# Reading the interface of a minibinder against a Dps protein

The surface covered in this design exercise is a mostly helical patch on a ferritin Dps family protein from Spirochaetales. Two stretches of the target lie side by side here, one from the first half of the chain and one from its C-terminal end, and they present a mix of nonpolar and charged side chains.

Target sequence: MVSIEKRLAKHVSDLAVLFIKLHDYHWHVRGPQFKVLHELTEALYDGVNEQYDAIAERLVQLGGKAPASAAVYARESSISEAGAAFYTADDILSGVIKDFEYLLGEYKVTRKLAADIDDAATDTLFADYIKDLEKQIWMLKAMKA

Starting minibinder, 63 residues: SDDDEEELEELFEEMEEAVEEGDQDKFAEAFVKVLKFFKKNPKSDKLMKKFMKKMKKNIFKKN

All structures are predicted, and every verdict on binding comes from a computed assessment of their interfaces, not from a measurement. Each step applies one or more mutations to the parent, meaning the best design so far, and compares the result with it. The first parent is the starting design, which the modelling cannot place reliably on the target.

## The binder's helices and loops

Step 1 makes Q24L in the binder's second helix, and the result is expected to be a weaker binder than the parent. Leucine replaces a hydrogen-bonding amide with a nonpolar group. Neither design has a trustworthy pose, so the loss cannot be traced to a contact.

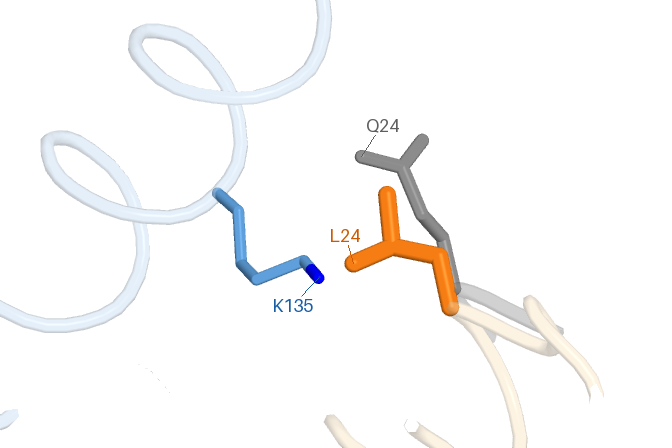
Q24L near target Lys135, with the old binder laid onto the new pose, the old side chain in gray, the new one in orange and target residues in blue. In every panel, a dashed line is a polar contact in that particular model; only those that persist from model to model count as bonds in the text.

Step 2, V19R, is also expected to give a weaker binder. A compact nonpolar residue in the first helix becomes long and positively charged, and the binder still finds no settled position.

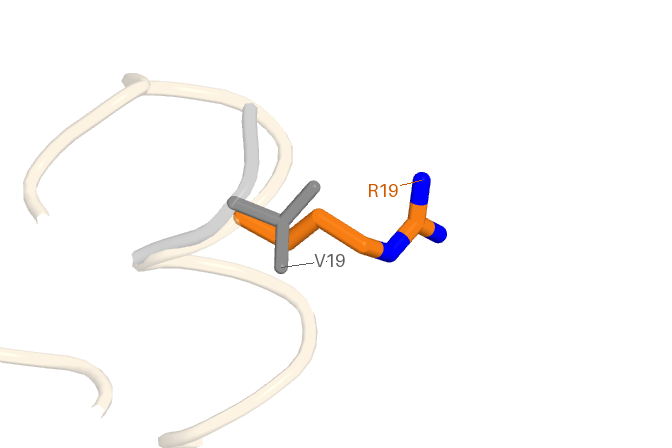
V19R, with the old binder laid onto the new pose and no target residue close enough to draw.

With A18V+K62E in step 3, a weaker binder is again expected. The pair adds bulk to the first helix and reverses a charge in the tail. The placement remains uncertain, and the two effects cannot be separated.

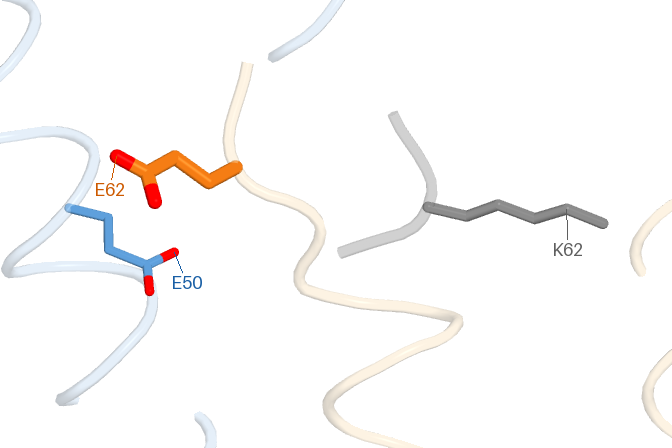
K62E near target Glu50, with the old binder laid onto the new pose.

Step 4 combines V19T+D23E and is expected to yield a weaker binder. Threonine keeps valine's shape but adds a hydroxyl, while glutamate lengthens an acidic loop residue. There are no dependable contacts to explain the drop.

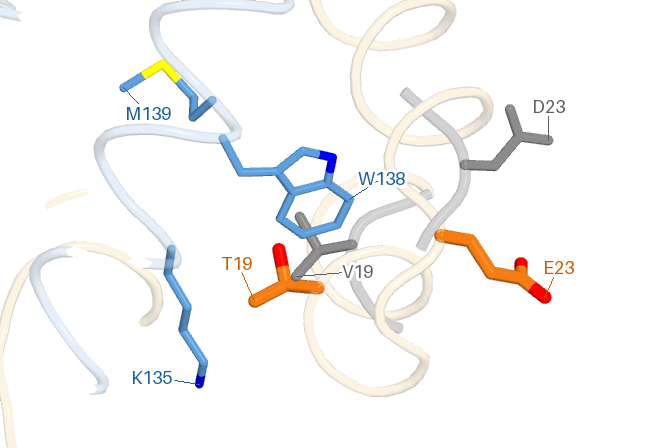
V19T+D23E with target Lys135, Trp138 and Met139.

F31Y+D45E, in step 5, leaves the design an expected weaker binder. Both mutations are conservative, adding a hydroxyl to a ring in the second helix and a methylene to an acid in the third. The pose stays unresolved, so neither can be singled out.

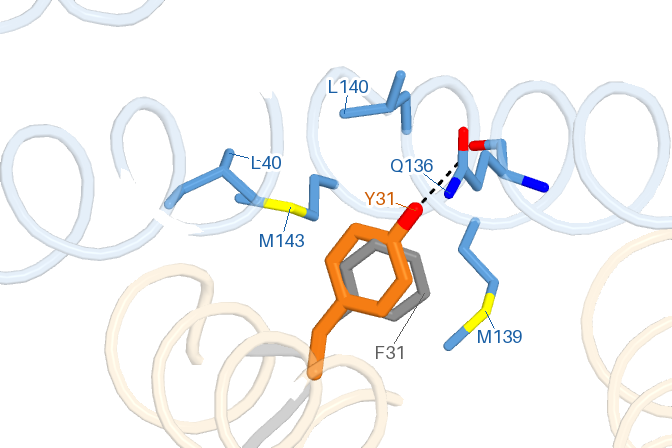
F31Y among target Leu40, Gln136, Met139, Leu140 and Met143, with the old binder laid onto the new pose.

Step 6 introduces F60L at the end of the third helix, and this variant is expected to be a weaker binder. The side chain stays nonpolar but loses its ring, and no reliable docking emerges.

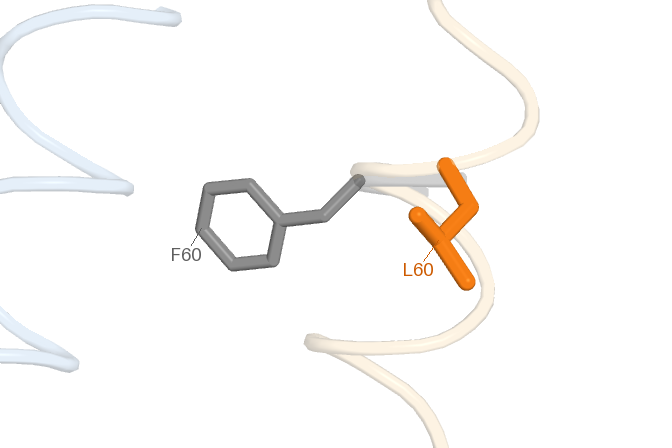
F60L, with the old binder laid onto the new pose and no target residue within drawing range.

Step 7 tries F60T, likewise expected to be a weaker binder. With both leucine and the smaller, polar threonine falling short, the ring may matter here, although uncertain poses cannot show why.

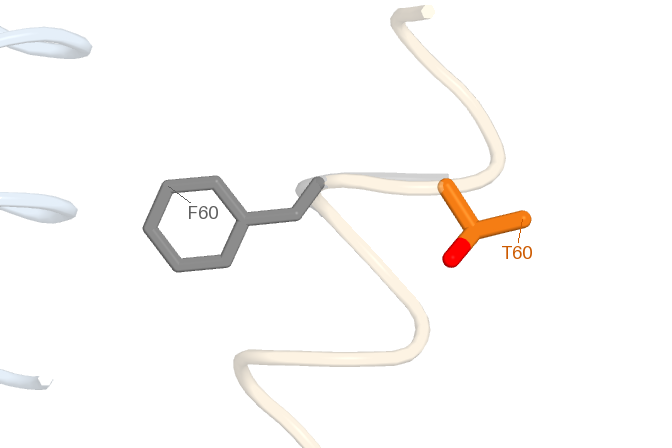
F60T, with the old binder laid onto the new pose and no target residue near enough to show.

For F27G+F60L in step 8, the expectation is a weaker binder. Glycine removes a large side chain from the second helix and tends to destabilize helices. F60L already does worse alone, however, so glycine's share is unclear, and the binder again has no firm placement.

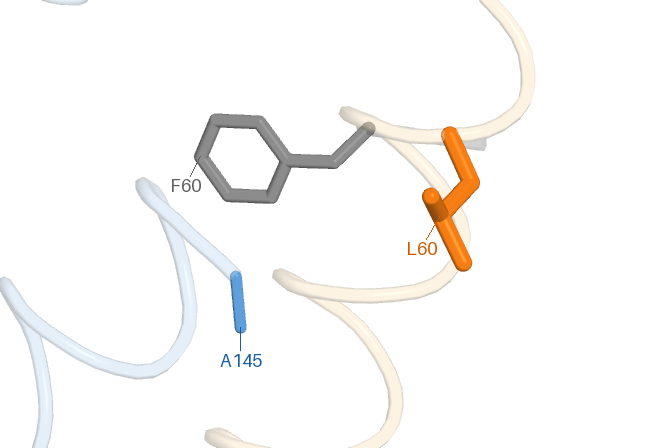
F60L near target Ala145, with the old binder laid onto the new pose.

## The faces of the second and third helices

Step 9 makes I59M in the third helix, and the variant is expected to be a stronger binder. A credible pose now appears. Binder Met59 nestles against target Leu40, Gln136 and Met139, and its backbone forms a hydrogen bond with Gln136. Isoleucine branches close to the backbone, whereas methionine is long and flexible, which probably lets it reach between the two target helices. This design becomes the parent.

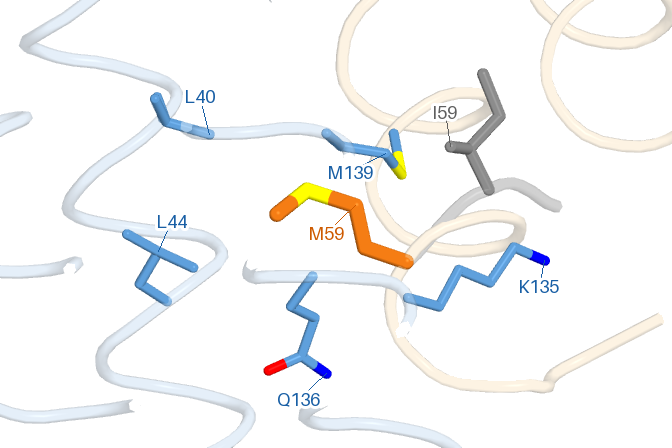
I59M with target Leu40, Leu44, Lys135, Gln136 and Met139.

Step 10 reverses a charge in the second helix with K39E, and a stronger binder is expected. The old lysine has no lasting contact with the target, and the glutamate only brushes target Pro32 and Gln33. Nearby, binder Phe38 gains contact with target Val36. So light a touch hardly explains the gain, which may instead reflect a better charge balance in this lysine-rich stretch. K39E joins I59M in the parent.

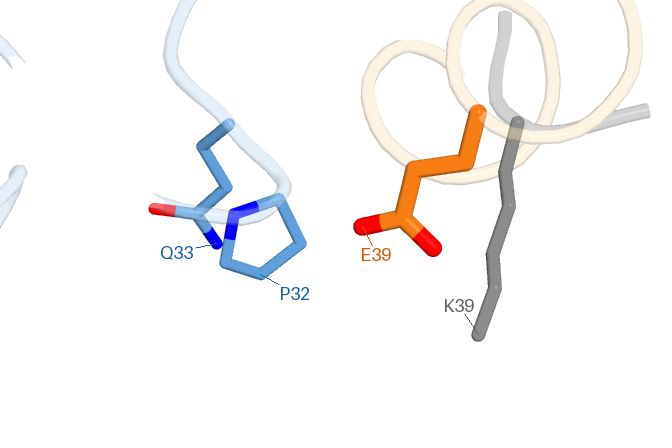
K39E beside target Pro32 and Gln33.

After K49R in step 11, the design is expected to be about as strong a binder as the parent. Binder Lys49, in the third helix, lies against target Glu39 and forms a salt bridge with it. Arginine keeps the charge but holds no steady contact. Binder Lys56 also loses its packing with target Asp46, and binder Asn58 a hydrogen bond to target Lys135. These contacts seem to add little, as is common for exposed polar pairs that compete with water. The parent is retained.

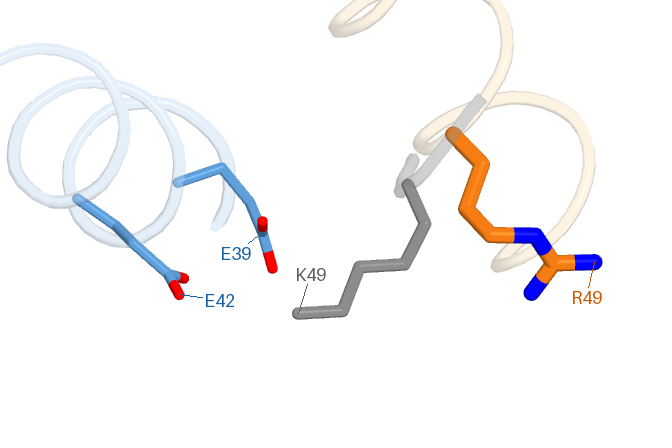
K49R with target Glu39 and Glu42.

Step 12, A28V, is expected to produce a much weaker binder. Alanine in the second helix only grazes target Ala142 and Ala145, while valine presses on Ala142. Binder Met55 and Asn58 gain contacts with target Met143 and Met139, respectively. However, binder Phe38 leaves target Val36, and binder Lys56 loses both packing and a salt bridge with target Asp46. The branched side chain probably acts as a wedge where the helices need to sit close, so a new local contact comes at the expense of the overall fit.

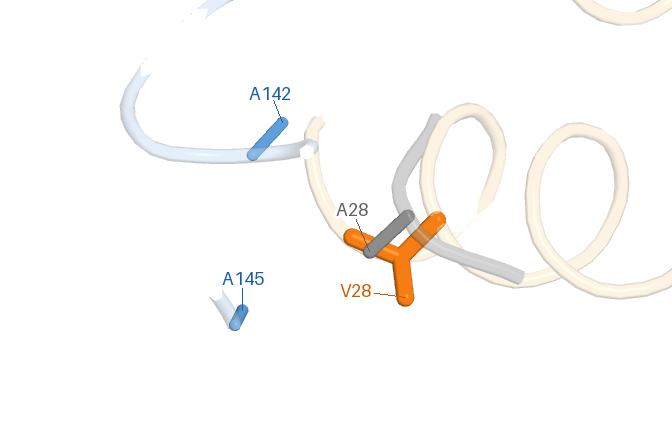
A28V facing target Ala142 and Ala145.

## Around target Val36 and Glu39

Step 13 pairs F31P+K49H, and the design is expected to be a far weaker binder. In the parent, binder Phe31 rests on target Val36 and Met143, and binder Lys49 pairs with target Glu39. The variant has no reliable pose at all. Proline removes the ring and disrupts helical hydrogen bonding, making it a plausible cause, but this step does not isolate it.

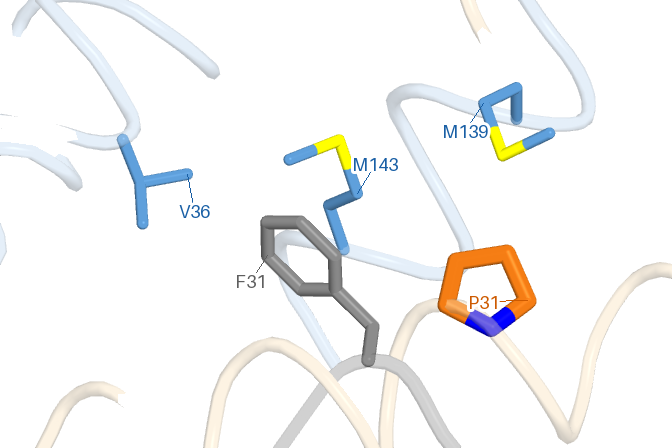
F31P with target Val36, Met139 and Met143.

A weaker binder is expected from S44T+K49H in step 14. Binder Ser44, in a loop, just reaches target Lys35, a contact that threonine does not sustain. Histidine, shorter than lysine and mostly neutral, skims target Glu39 without the salt bridge, and binder Phe38 loses target Val36. Since K49R gives up the same bridge at no apparent cost, its loss alone is an unlikely explanation. K49H is compatible with a defined pose here, which adds to the suspicion on proline in step 13.

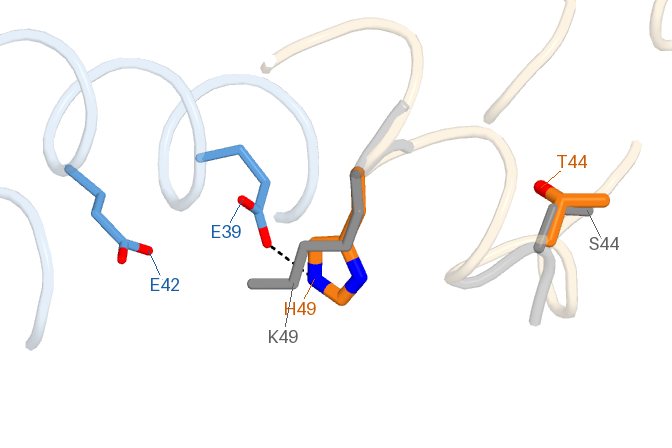
S44T+K49H with target Glu39 and Glu42.

Step 15 makes F31Y+M55L, and the result is expected to be a much stronger binder. Binder Tyr31 keeps the ring's contact with target Met143, gives up Val36 and adds a hydrogen bond to target Gln33. In the third helix, binder Met55 lies on target Met139, whereas its leucine replacement lies on Met143.

The rest of the interface rearranges too. Binder Ala28 settles on target Ala142, binder Met52 covers target Val36, and binder Lys56 forms a salt bridge with target Glu39. Binder Phe27 loses target Met143, and binder Leu35 and Phe38 lose target Val36. Tyrosine plausibly suits a border between nonpolar and polar surface, but the credit belongs to the pair, and both mutations enter the parent. F31Y also appears in step 5, with another partner and a parent lacking a pose, a reminder to judge mutations in context.

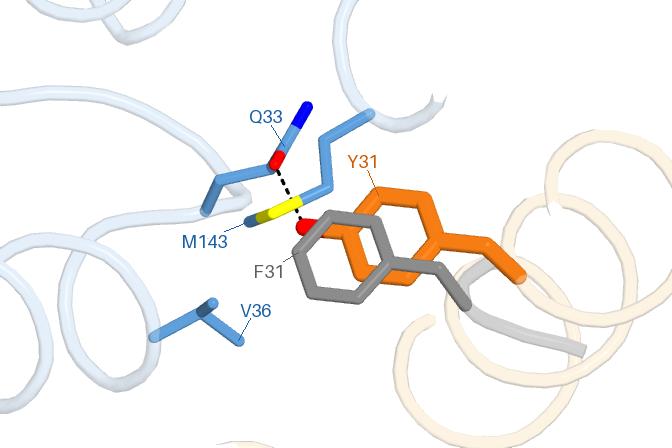
F31Y with target Gln33, Val36 and Met143.

## Along the target's C-terminal helix

Q24H, in step 16, is expected to make a weaker binder. Binder Gln24 packs against target Trp138 and Ala142 and hydrogen-bonds to the Trp138 backbone. Histidine keeps the packing but moves the bond to the Ala142 backbone. Together with Q24L, this suggests that a flexible amide fits better than either a rigid ring or a nonpolar group.

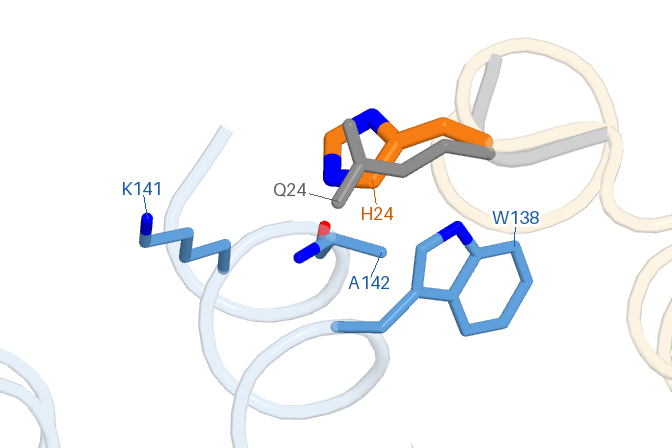
Q24H with target Trp138, Lys141 and Ala142.

Step 17 brings N58L to the third helix, and the expected result is a weaker binder. Like asparagine, leucine touches target Met139 and makes a backbone hydrogen bond to target Lys135, so the local contacts do not explain the loss. Elsewhere, binder Val19 gains target Lys135 and Met139, and binder Phe27 regains target Met143. Meanwhile, the links from binder Tyr31, Met52 and Lys56 to target Gln33, Val36 and Glu39 disappear. The binder seems to tilt toward one target helix at the expense of the other.

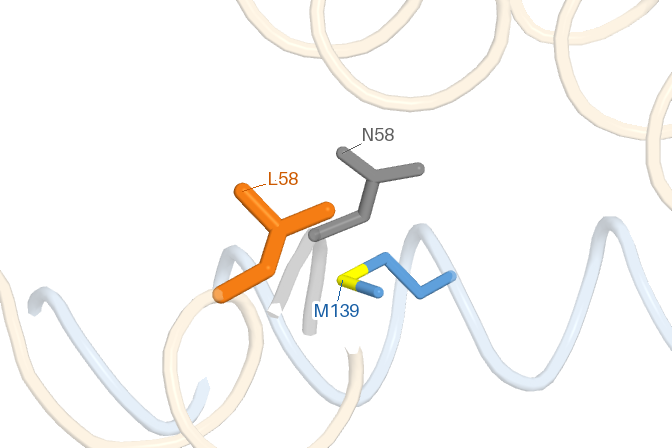
N58L beside target Met139.

With F60P in step 18, a much weaker binder is expected. Binder Phe60 spans target Ala43, Leu44 and Gln136, bridging both helices, while proline reaches only target Asp132 and Gln136. Binder Phe27 gains target Met143, and binder Tyr31 and Leu35 gain target Val36, but the same links are lost as with N58L. Leucine and threonine also fall short at this position, so the missing ring is a likely common cause, perhaps compounded here by proline's backbone constraint.

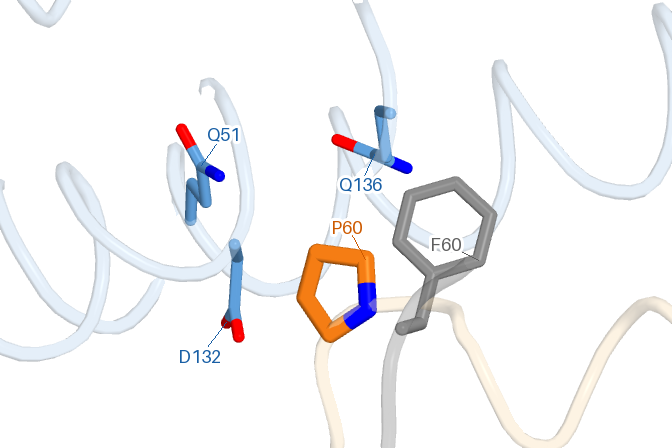
F60P with target Gln51, Asp132 and Gln136, with the old binder laid onto the new pose.

## The whole interface

The best design comes from step 15 and carries F31Y+K39E+M55L+I59M. It has a confidently modelled interface and is expected to be a much stronger binder than the starting design.

Final sequence: SDDDEEELEELFEEMEEAVEEGDQDKFAEAYVKVLKFFEKNPKSDKLMKKFMKKLKKNMFKKN

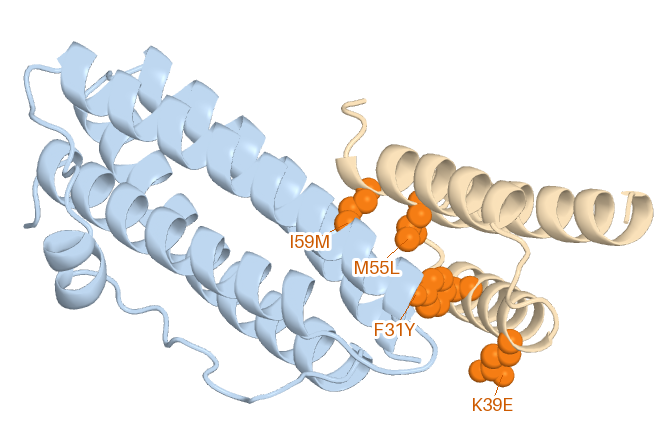
The final complex, with the target in pale blue, the binder in pale orange and the side chains that differ from the start as orange spheres.

The predictions favor a binder that holds both target helices at once. At one end, they favor a flexible methionine at binder position 59, reaching target Leu40, Gln136, Met139 and Leu140, beside a phenylalanine at 60 that covers target Ala43 and Leu44. Around target Met143, they favor binder Tyr31 and Leu55 together, with the tyrosine bonded to target Gln33. Binder Val19, Gln24 and Phe27 cover target Trp138, and a small alanine at binder position 28 allows a close approach to target Ala142.

Toward the edges, the preferred binder side chains are glutamine at 24, asparagine at 58 and glutamate at 39, while lysine and arginine do about equally well at 49. Binder Asp45, Lys56 and Lys62 form salt bridges with target Lys35, Glu39 and Asp132, respectively, though none is tested alone. The models argue against proline in the contacting helices, a branched residue at 28, loss of the ring at 60, and added nonpolar contact that loosens the hold on either target helix.